# Mutating a minibinder against a DUF1491 family protein

The starting design is a 68-residue minibinder with a short stretch of strands followed by a helical region. It has no settled position on its target, a DUF1491 family protein from Hirschia. Every structure and every change in binding below comes from computation, and none has been measured.

Target sequence: MSFAVETKLWVDALVRRASIGGAYSLVERVGDEKRGDVVIKTRRPNGDVSLIGRAFSPNEEIVFQFIRPENPIMTEAEADAYLTKRISYDADIWIVEIADKEGRHFLEERILPIIENDPFR

Starting binder: GSKAGKVIFVMANDPGKFEVNIVKDVDPEFKDTAIEMLEKFYKRNYEKMPESVRKKVEEAIEEVKKVQ

Predicted starting complex, target first:
Amino acid sequence: MSFAVETKLWVDALVRRASIGGAYSLVERVGDEKRGDVVIKTRRPNGDVSLIGRAFSPNEEIVFQFIRPENPIMTEAEADAYLTKRISYDADIWIVEIADKEGRHFLEERILPIIENDPFR
Amino acid sequence: GSKAGKVIFVMANDPGKFEVNIVKDVDPEFKDTAIEMLEKFYKRNYEKMPESVRKKVEEAIEEVKKVQ
């Protein structure tokens, strides 16, 4: 399940959209330009961080989800730990950080909902 | 006076793929965030960066530190 375009082009488009929307962005890690997977790190001015990655989709649709959807707000240390582990088994991933006043991610694809009240699922 | 600017920078993991856009007129609300992002990038990539890129990142950090 890959993007319709090369990953580099998809990331370039994301970064451009974020810039137009008034956000600051940093490509923290360049992955495989053609087929690399992506993780987006969002940051608010207060220091709150969230991570968003690709979710499994049975119909081949590109879908995203918050990492840790039950409690998506992370510290920098928690986010770094997840990303270090993620890189250890997929060295080809891209990491894109987007700092925005409203914590926006600027993704156009569907994002699965946050799971606040269901510890059993 | 100058206007607040938006900054987009792209970093690469291997030689010759570093792209750095200069940070200008950073919103004061993002001062600490921008410094942290740039310093982390600088530290993580120091050995890989050409000298010209190191200098650009150092200058960007110093410019952001001046933001009131």

Each variant is built on the reference, meaning the best design so far, and compared with it. All mutations are in the binder, and target residues are labelled as such.

## K6N, E29R and M37G

First up are K6N, E29R and M37G, and the predicted call is reduced binding. They remove a loop charge, reverse a charge on the first helix and put glycine in that same helix. Glycine tends to destabilize helices, but neither design docks reliably, so there are no contacts to explain the drop. The starting design stays as the reference.

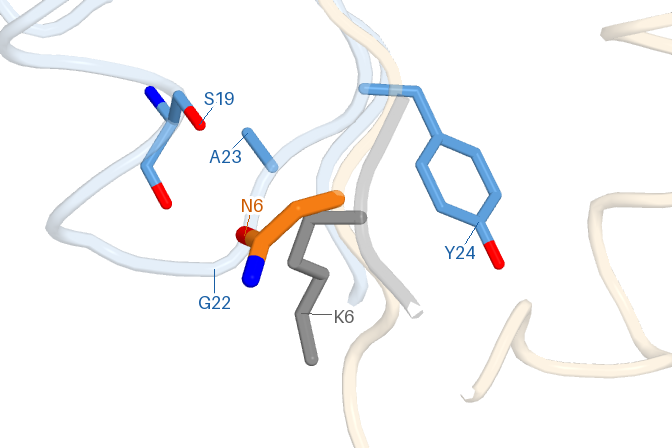
K6N near target S19, G22, A23 and Y24, with the old side chain in gray, the new one in orange and target residues in blue. The close-ups each come from a single predicted structure, whose polar contacts are dashed; the text goes by what most predictions agree on, which may be fewer bonds.

## M11E and N13T

I'd call M11E with N13T about neutral for predicted binding. Both lie in the first strand, which had no defined contacts. Now T13 rests against target K8, while E11 sits near the like charge of target D12. A small gain may be cancelling a repulsion, and neither mutation is kept.

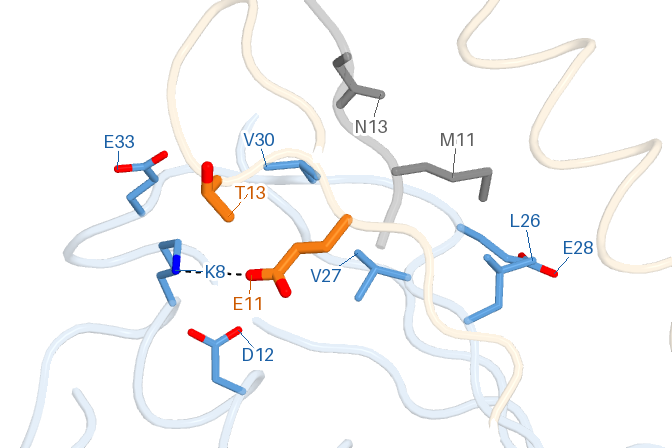
M11E and N13T with target K8, D12, V27, V30 and their neighbors.

## V7K and R44Y

Note that V7K with R44Y is expected to strengthen the complex greatly. The binder now has a defined pose. Y44, on the first helix, lies against target E28, R29, I87 and I95, whereas K7, in the N-terminal loop, only grazes target Y24.

A tyrosine ring suits a patch made of isoleucines and the aliphatic parts of charged side chains, and arginine might be repelled by target R29. I suspect Y44 does most of the work, though the pair is not separated. This becomes the reference.

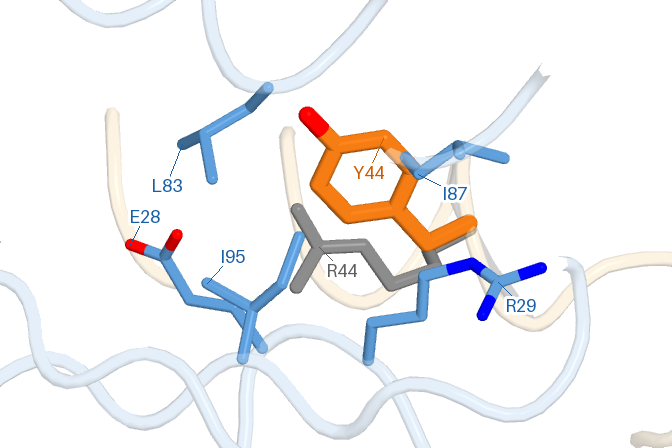
R44Y among target E28, R29, L83, I87 and I95, with the old binder laid onto the new pose.

## M37T and Y44R

The M37T, Y44R variant should bind far less tightly than the reference. M37, on the first helix, had covered target Y24, S25, L26 and E97, and Y44 had filled the isoleucine patch. With a short, branched threonine at one site and arginine back at the other, the pose dissolves. K7 is still present, so it cannot hold the binder in this background. Both mutations are dropped.

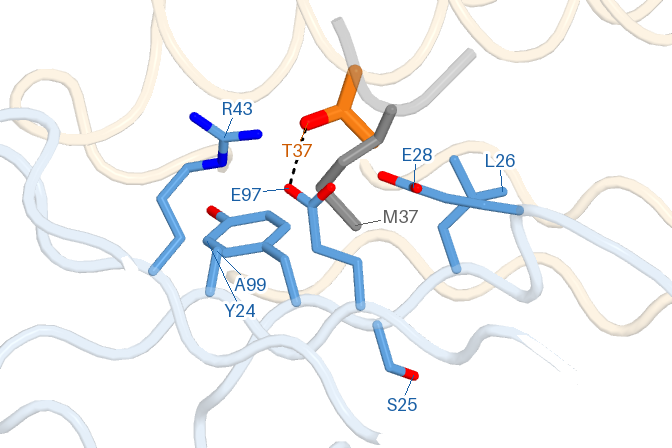
M37T beside target Y24, S25, L26, E97 and nearby residues.

## M37E and K48I

The predicted effect of M37E and K48I on affinity is strongly detrimental. Again no dependable pose remains. Glutamate would bring a negative charge to where methionine met target L26 and the acidic E97. Isoleucine cannot make the side-chain hydrogen bond that K48 gave to the backbone of target V30. Either could be responsible, and the reference stands.

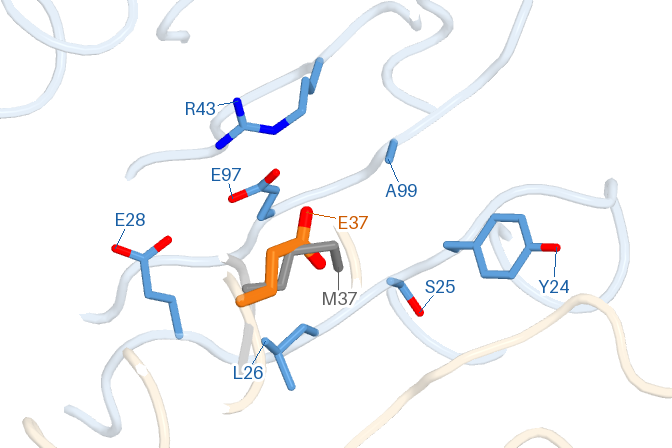
M37E with target L26, E28, E97 and the surrounding surface.

## D14W and E29K

Next come D14W and E29K, for which the prediction is much reduced binding. D14 had only brushed target E33, but E29 lay against target P45 and formed a salt bridge with target K101. Lysine would turn that attraction into repulsion, a plausible reason why the pose is lost, although the bulky tryptophan may contribute. Neither is carried forward.

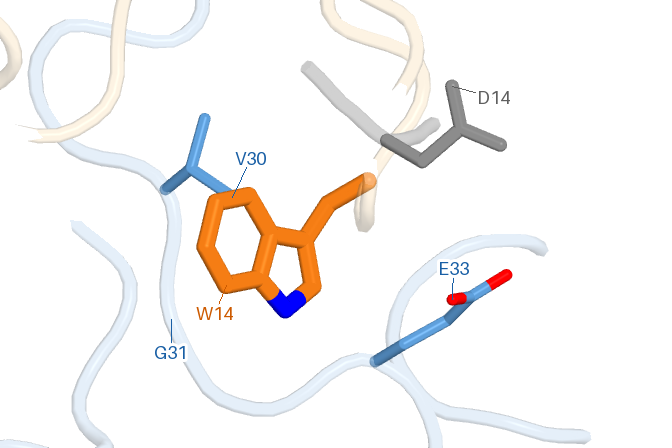
D14W next to target V30, G31 and E33.

## K7R, K40H and F41H

I'd call K7R, K40H and F41H a losing set for predicted binding. R7 skims target Y24 just as lysine did. On the helix, H41 keeps the contact with target L26 and adds a hydrogen bond to the backbone of target V27.

K40 had formed salt bridges with target E76 and D80, despite having target K41 nearby. The shorter, mostly neutral H40 gives these up and hydrogen bonds to target E28. The new hydrogen bonds probably fail to repay the lost charge pairing. The reference is unchanged.

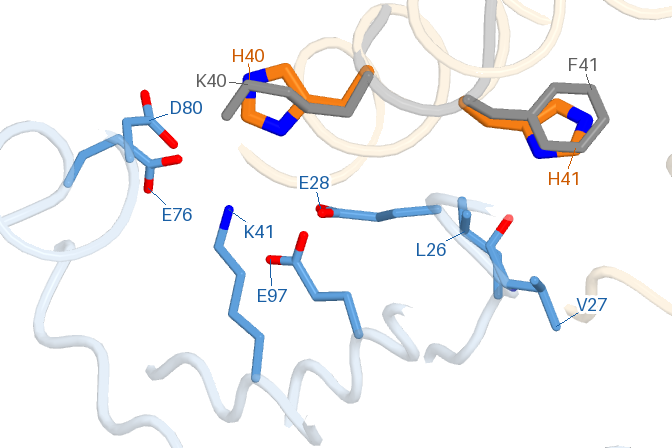
K40H and F41H with target L26, V27, E28, K41, E76, D80 and E97.

## T33S and K40P

T33S with K40P is expected to weaken the complex severely. T33 had leaned on target R43, and K40 had reached the acidic pair, target E76 and D80. The variant no longer settles anywhere. Proline is my main suspect, since it removes the charge and also breaks the helix's backbone hydrogen bonding. Both mutations are discarded.

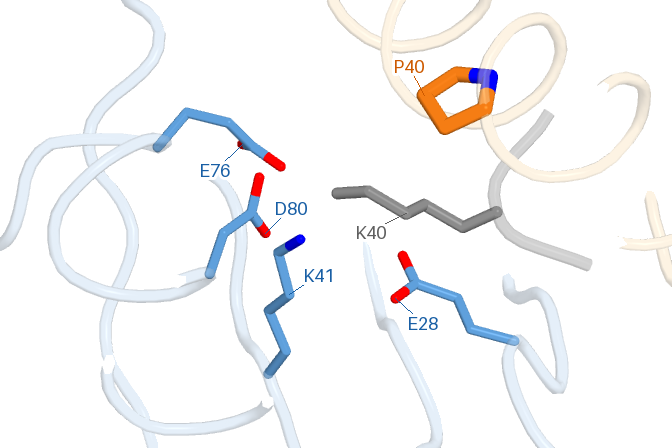
K40P facing target E28, K41, E76 and D80.

## F9I, F18K and F41L

The F9I, F18K, F41L variant should bind less tightly than the reference. F9 had no lasting contact, yet I9 meets target L26 and pairs its backbone with target S25. L41 still reaches target L26, as phenylalanine did.

On the loss side, K18 in the second strand gives up a faint contact with target V30, and E36 loses its salt bridge to target K41. The contacts don't clearly account for the decline, and the set is not kept.

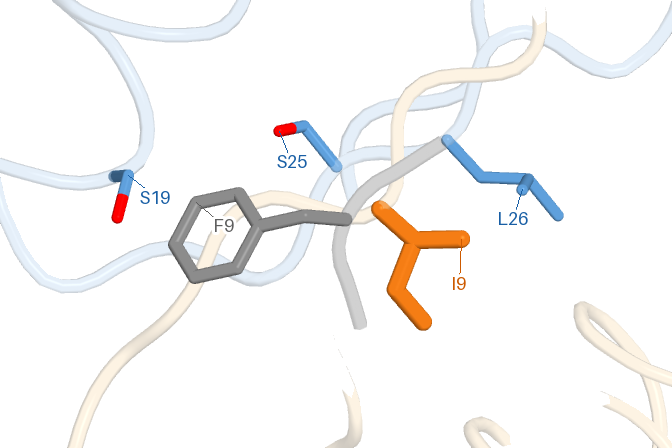
F9I alongside target S19, S25 and L26.

## I8L, F9L and T33A

For I8L, F9L and T33A, the computed effect on affinity is beneficial. L9 rests on target L26, where phenylalanine found no steady partner. L8 loses isoleucine's slight contact with target S25, and A33 only brushes target R43 and A99, a lighter touch on R43 than threonine's.

Leucine may fit beside the target strand more easily than a rigid ring, and alanine favors a helix more than threonine does. The credit cannot be divided, and all three enter the reference.

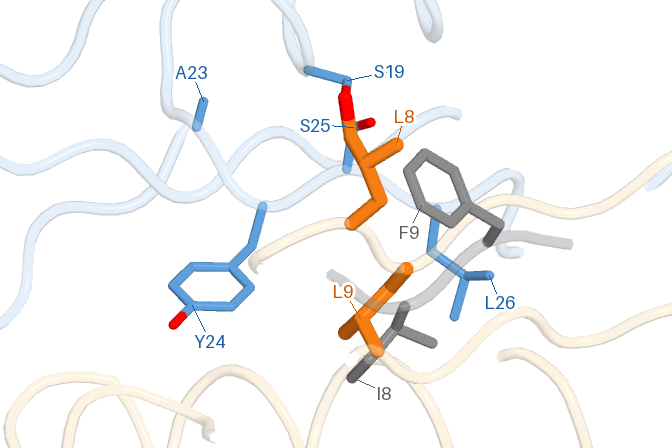
I8L and F9L near target S19, A23, Y24, S25 and L26.

## V10A, M11Q and D27E

With V10A, M11Q and D27E, the predicted call is enhanced binding. V10 had touched target V15, whereas A10 lies on target L26 and makes a backbone hydrogen bond with target V27. Q11 keeps methionine's contact with target V27. In the loop before the helix, E27 retains the backbone hydrogen bond to target Y24 and adds one from its longer side chain.

K7 also settles against target G22 and A23. I read this as the N-terminal segment fitting more closely along the target's strand edge, even though E36 loses salt bridges to target K41 and R43. This is the new reference.

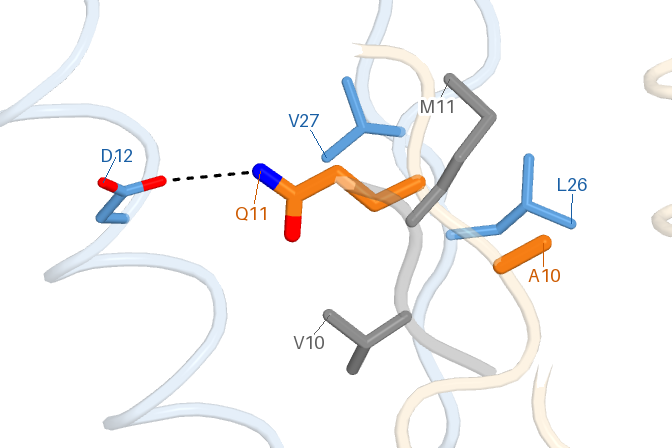
V10A and M11Q by target D12, L26 and V27, with the old binder laid onto the new pose.

## K7Q, L8R and E36D

I'd expect K7Q, L8R and E36D to be a loser for binding. K7 had run along target S19 and G22 to Y24, pairing its backbone with target S25, and L8 had touched target V15. Neither replacement holds a contact, and the pose shifts.

D36 forms salt bridges with target K41 and R43, but sits near target E28, E76 and E97, where E36 was close only to E76. The released loop and the crowded negative charges could both be costly. The reference stays.

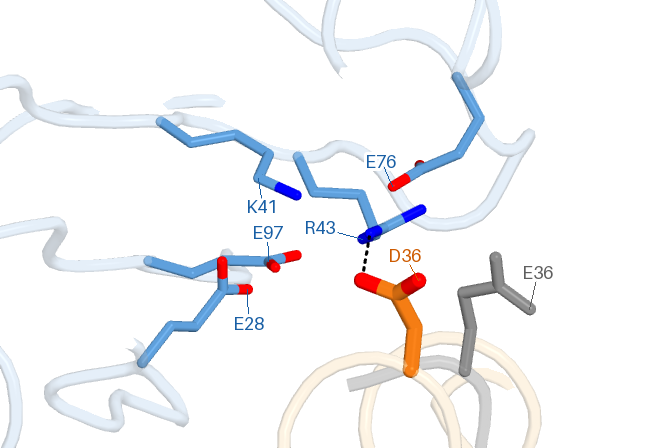
E36D among target E28, K41, R43, E76 and E97.

## A34L and E36I

A34L with E36I is expected to strengthen the complex. On the first helix, A34 made no lasting contact, while the longer L34 reaches the ring of target Y24. I36 takes away a negative charge next to target E76 and rests against target R43.

The likely benefit is more nonpolar contact with less repulsion, though the two mutations are not tested apart. Both join the reference.

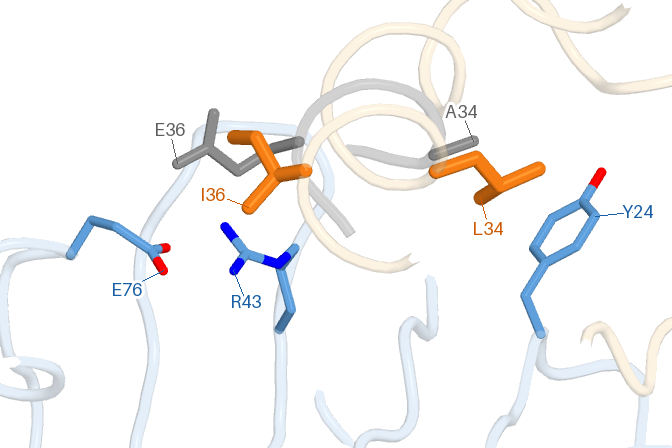
A34L and E36I with target Y24, R43 and E76.

## K7P, A10V and N13D

The K7P, A10V, N13D variant should bind about as well as the reference. P7 keeps contact with target Y24 but loses lysine's hydrogen bonds to target S19, G22 and S25. V10 stays on target L26 without the backbone bond to target V27, and D13 merely grazes target K8, to which N13 was hydrogen bonded.

K6, however, takes over hydrogen bonds to target S19 and G22. That compensation may explain the tie, and suggests the loop has more than one workable arrangement. Nothing is carried forward.

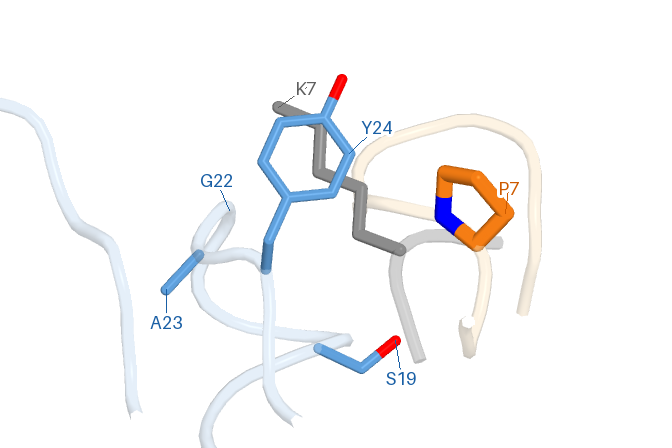
K7P against target S19, G22, A23 and Y24.

## A4G and F41L

Little effect on affinity is expected from A4G and F41L. G4 loses alanine's contact with target I20, and L41 only skims target L26, V27 and E28, where the ring had sat firmly on L26 and E28. Elsewhere D14 gains a salt bridge with target K8, which may offset this. Leucine at 41 seems tolerable in this background, but the reference is retained.

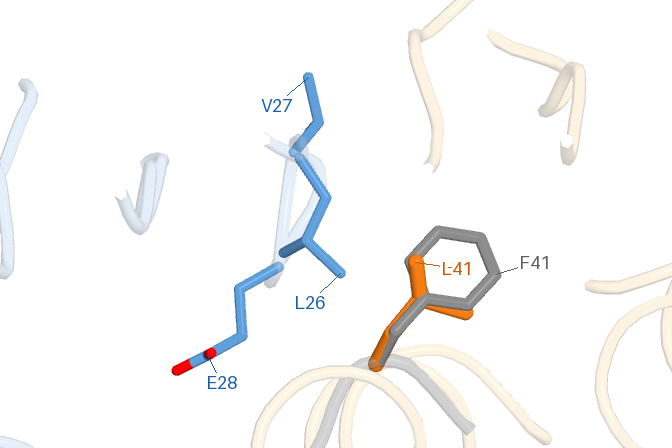
F41L over target L26, V27 and E28.

## L9F and M37F

For L9F and M37F, the prediction is sharply reduced binding. F9 loses both the contact with target L26 and the backbone bond to target S25. M37 had lain across target L26, E97 and A99, but F37 sits over target L26, V27 and E28.

The pose shifts, and K7 loses its bonds to target S19 and S25. Hydrophobicity alone seems insufficient here, perhaps because the rings cannot adapt as the flexible chains do. Both are dropped.

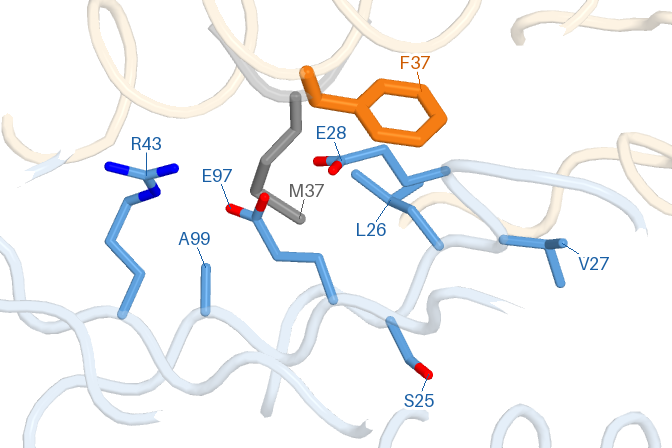
F37 replacing M37 near target L26, V27, E28, E97, A99 and their neighbors.

## L9F, A33T and L38N

I'd call L9F, A33T and L38N a heavy loss for predicted binding. F9 touches target L26 this time but again lacks the backbone bond to target S25, and K7 lets go of target S19. T33 meets target R43 as alanine did, and N38, like leucine, hardly reaches target L26.

Phenylalanine may disturb the strand pairing, while threonine and asparagine, both poorer helix formers, may loosen the binder itself. The reference holds.

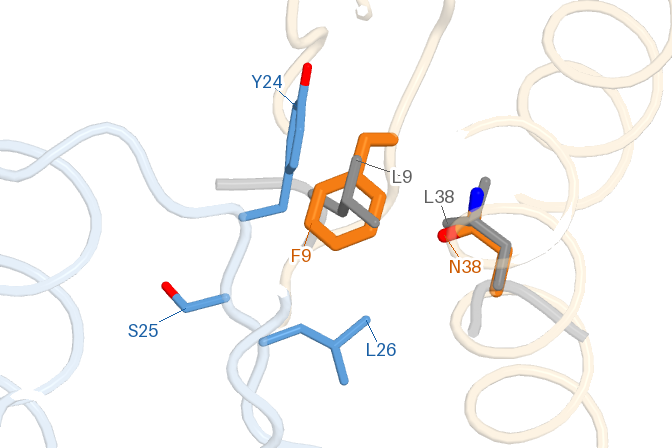
L9F and L38N by target Y24, S25 and L26, with the old binder laid onto the new pose.

## A12L and M37S

A12L with M37S is expected to weaken the complex considerably. A12 had fitted against target V30, whereas the larger L12 only grazes target D12, V30 and W94. S37 touches target L26 and hydrogen bonds to target E28, but no longer reaches target E97 or A99. A small polar side chain probably leaves methionine's space underfilled. Neither mutation is kept.

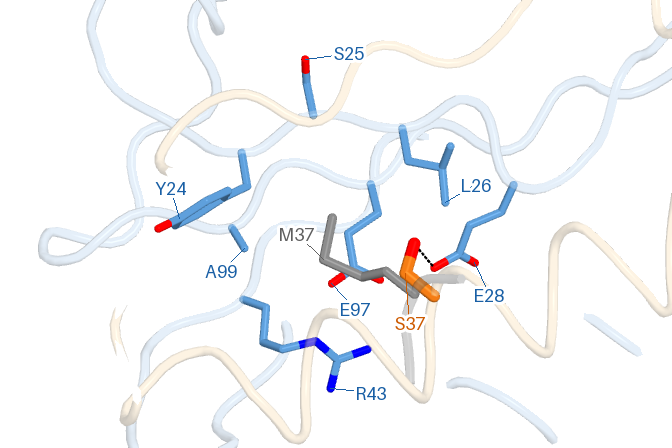
M37S with target L26, E28, E97, A99 and adjacent residues.

## L8F, F30Y and F41D

The L8F, F30Y, F41D variant should bind much less tightly than the reference. L8 had nestled against target V15 and R16 with a backbone bond to target S19, but F8 only brushes target Y24 and S25. Y30 keeps all of phenylalanine's contacts and adds a hydrogen bond to the backbone of target K101.

D41 places a charge against the nonpolar target L26 and loses contact with target E28. Positions 8 and 41 therefore look the likelier causes, and the set is dropped.

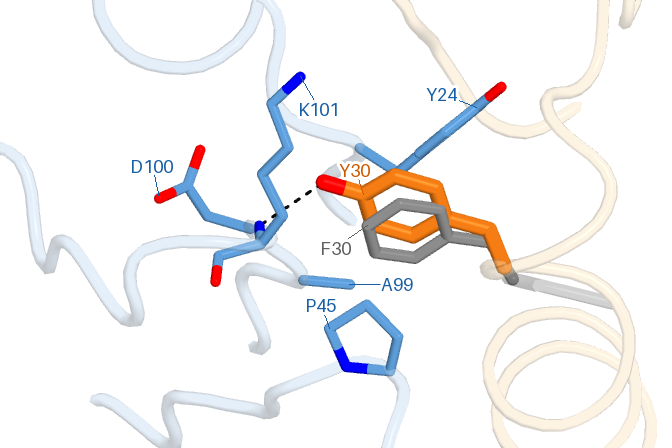
F30Y amid target Y24, P45, A99, D100 and K101.

## The resulting design

The best design overall is the reference established by A34L and E36I. It carries V7K, I8L, F9L, V10A, M11Q, D27E, T33A, A34L, E36I and R44Y. It is predicted to bind far better than the start, with a confidently modelled interface.

Final binder: GSKAGKKLLAQANDPGKFEVNIVKDVEPEFKDALIIMLEKFYKYNYEKMPESVRKKVEEAIEEVKKVQ

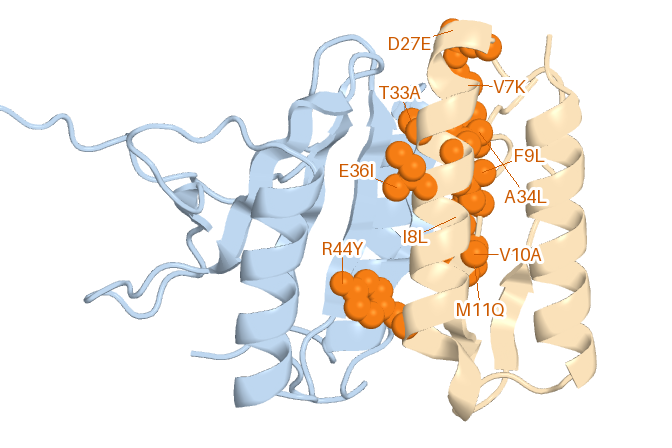
The whole final complex, with the target in pale blue, the binder in pale orange and side chains that differ from the start as orange spheres.

## What this target wants from a binder

The predictions favor a binder that follows the target strand from Y24 to V30 with an extended segment and covers the adjoining surface with a helix. Most mutations come in groups, so preferences at single positions are inferences.

In the extended segment, binder residues 7, 9 and 10 make backbone hydrogen bonds to target S25 and V27. The models favor leucine at 8 and 9 and a small residue at 12, with some flexibility at 7 and 10.

On the helix, they favor tyrosine at 44 against target I87 and I95, and methionine at 37 across target L26, E97 and A99. Every variant that replaces M37 fares worse. An aromatic ring at 30 and leucine at 34 meet target Y24, while nonpolar side chains suit 36 and 41. The favored charges are K40, facing target E76 and D80, and E29, facing target K101.

The predictions argue against reversing or removing those charges, putting acids at 36, 37 or 41, bringing aromatic rings into 8, 9 or 37, and placing proline or glycine in the helix. An added hydrogen bond seldom seems to make up for lost packing or a lost salt bridge.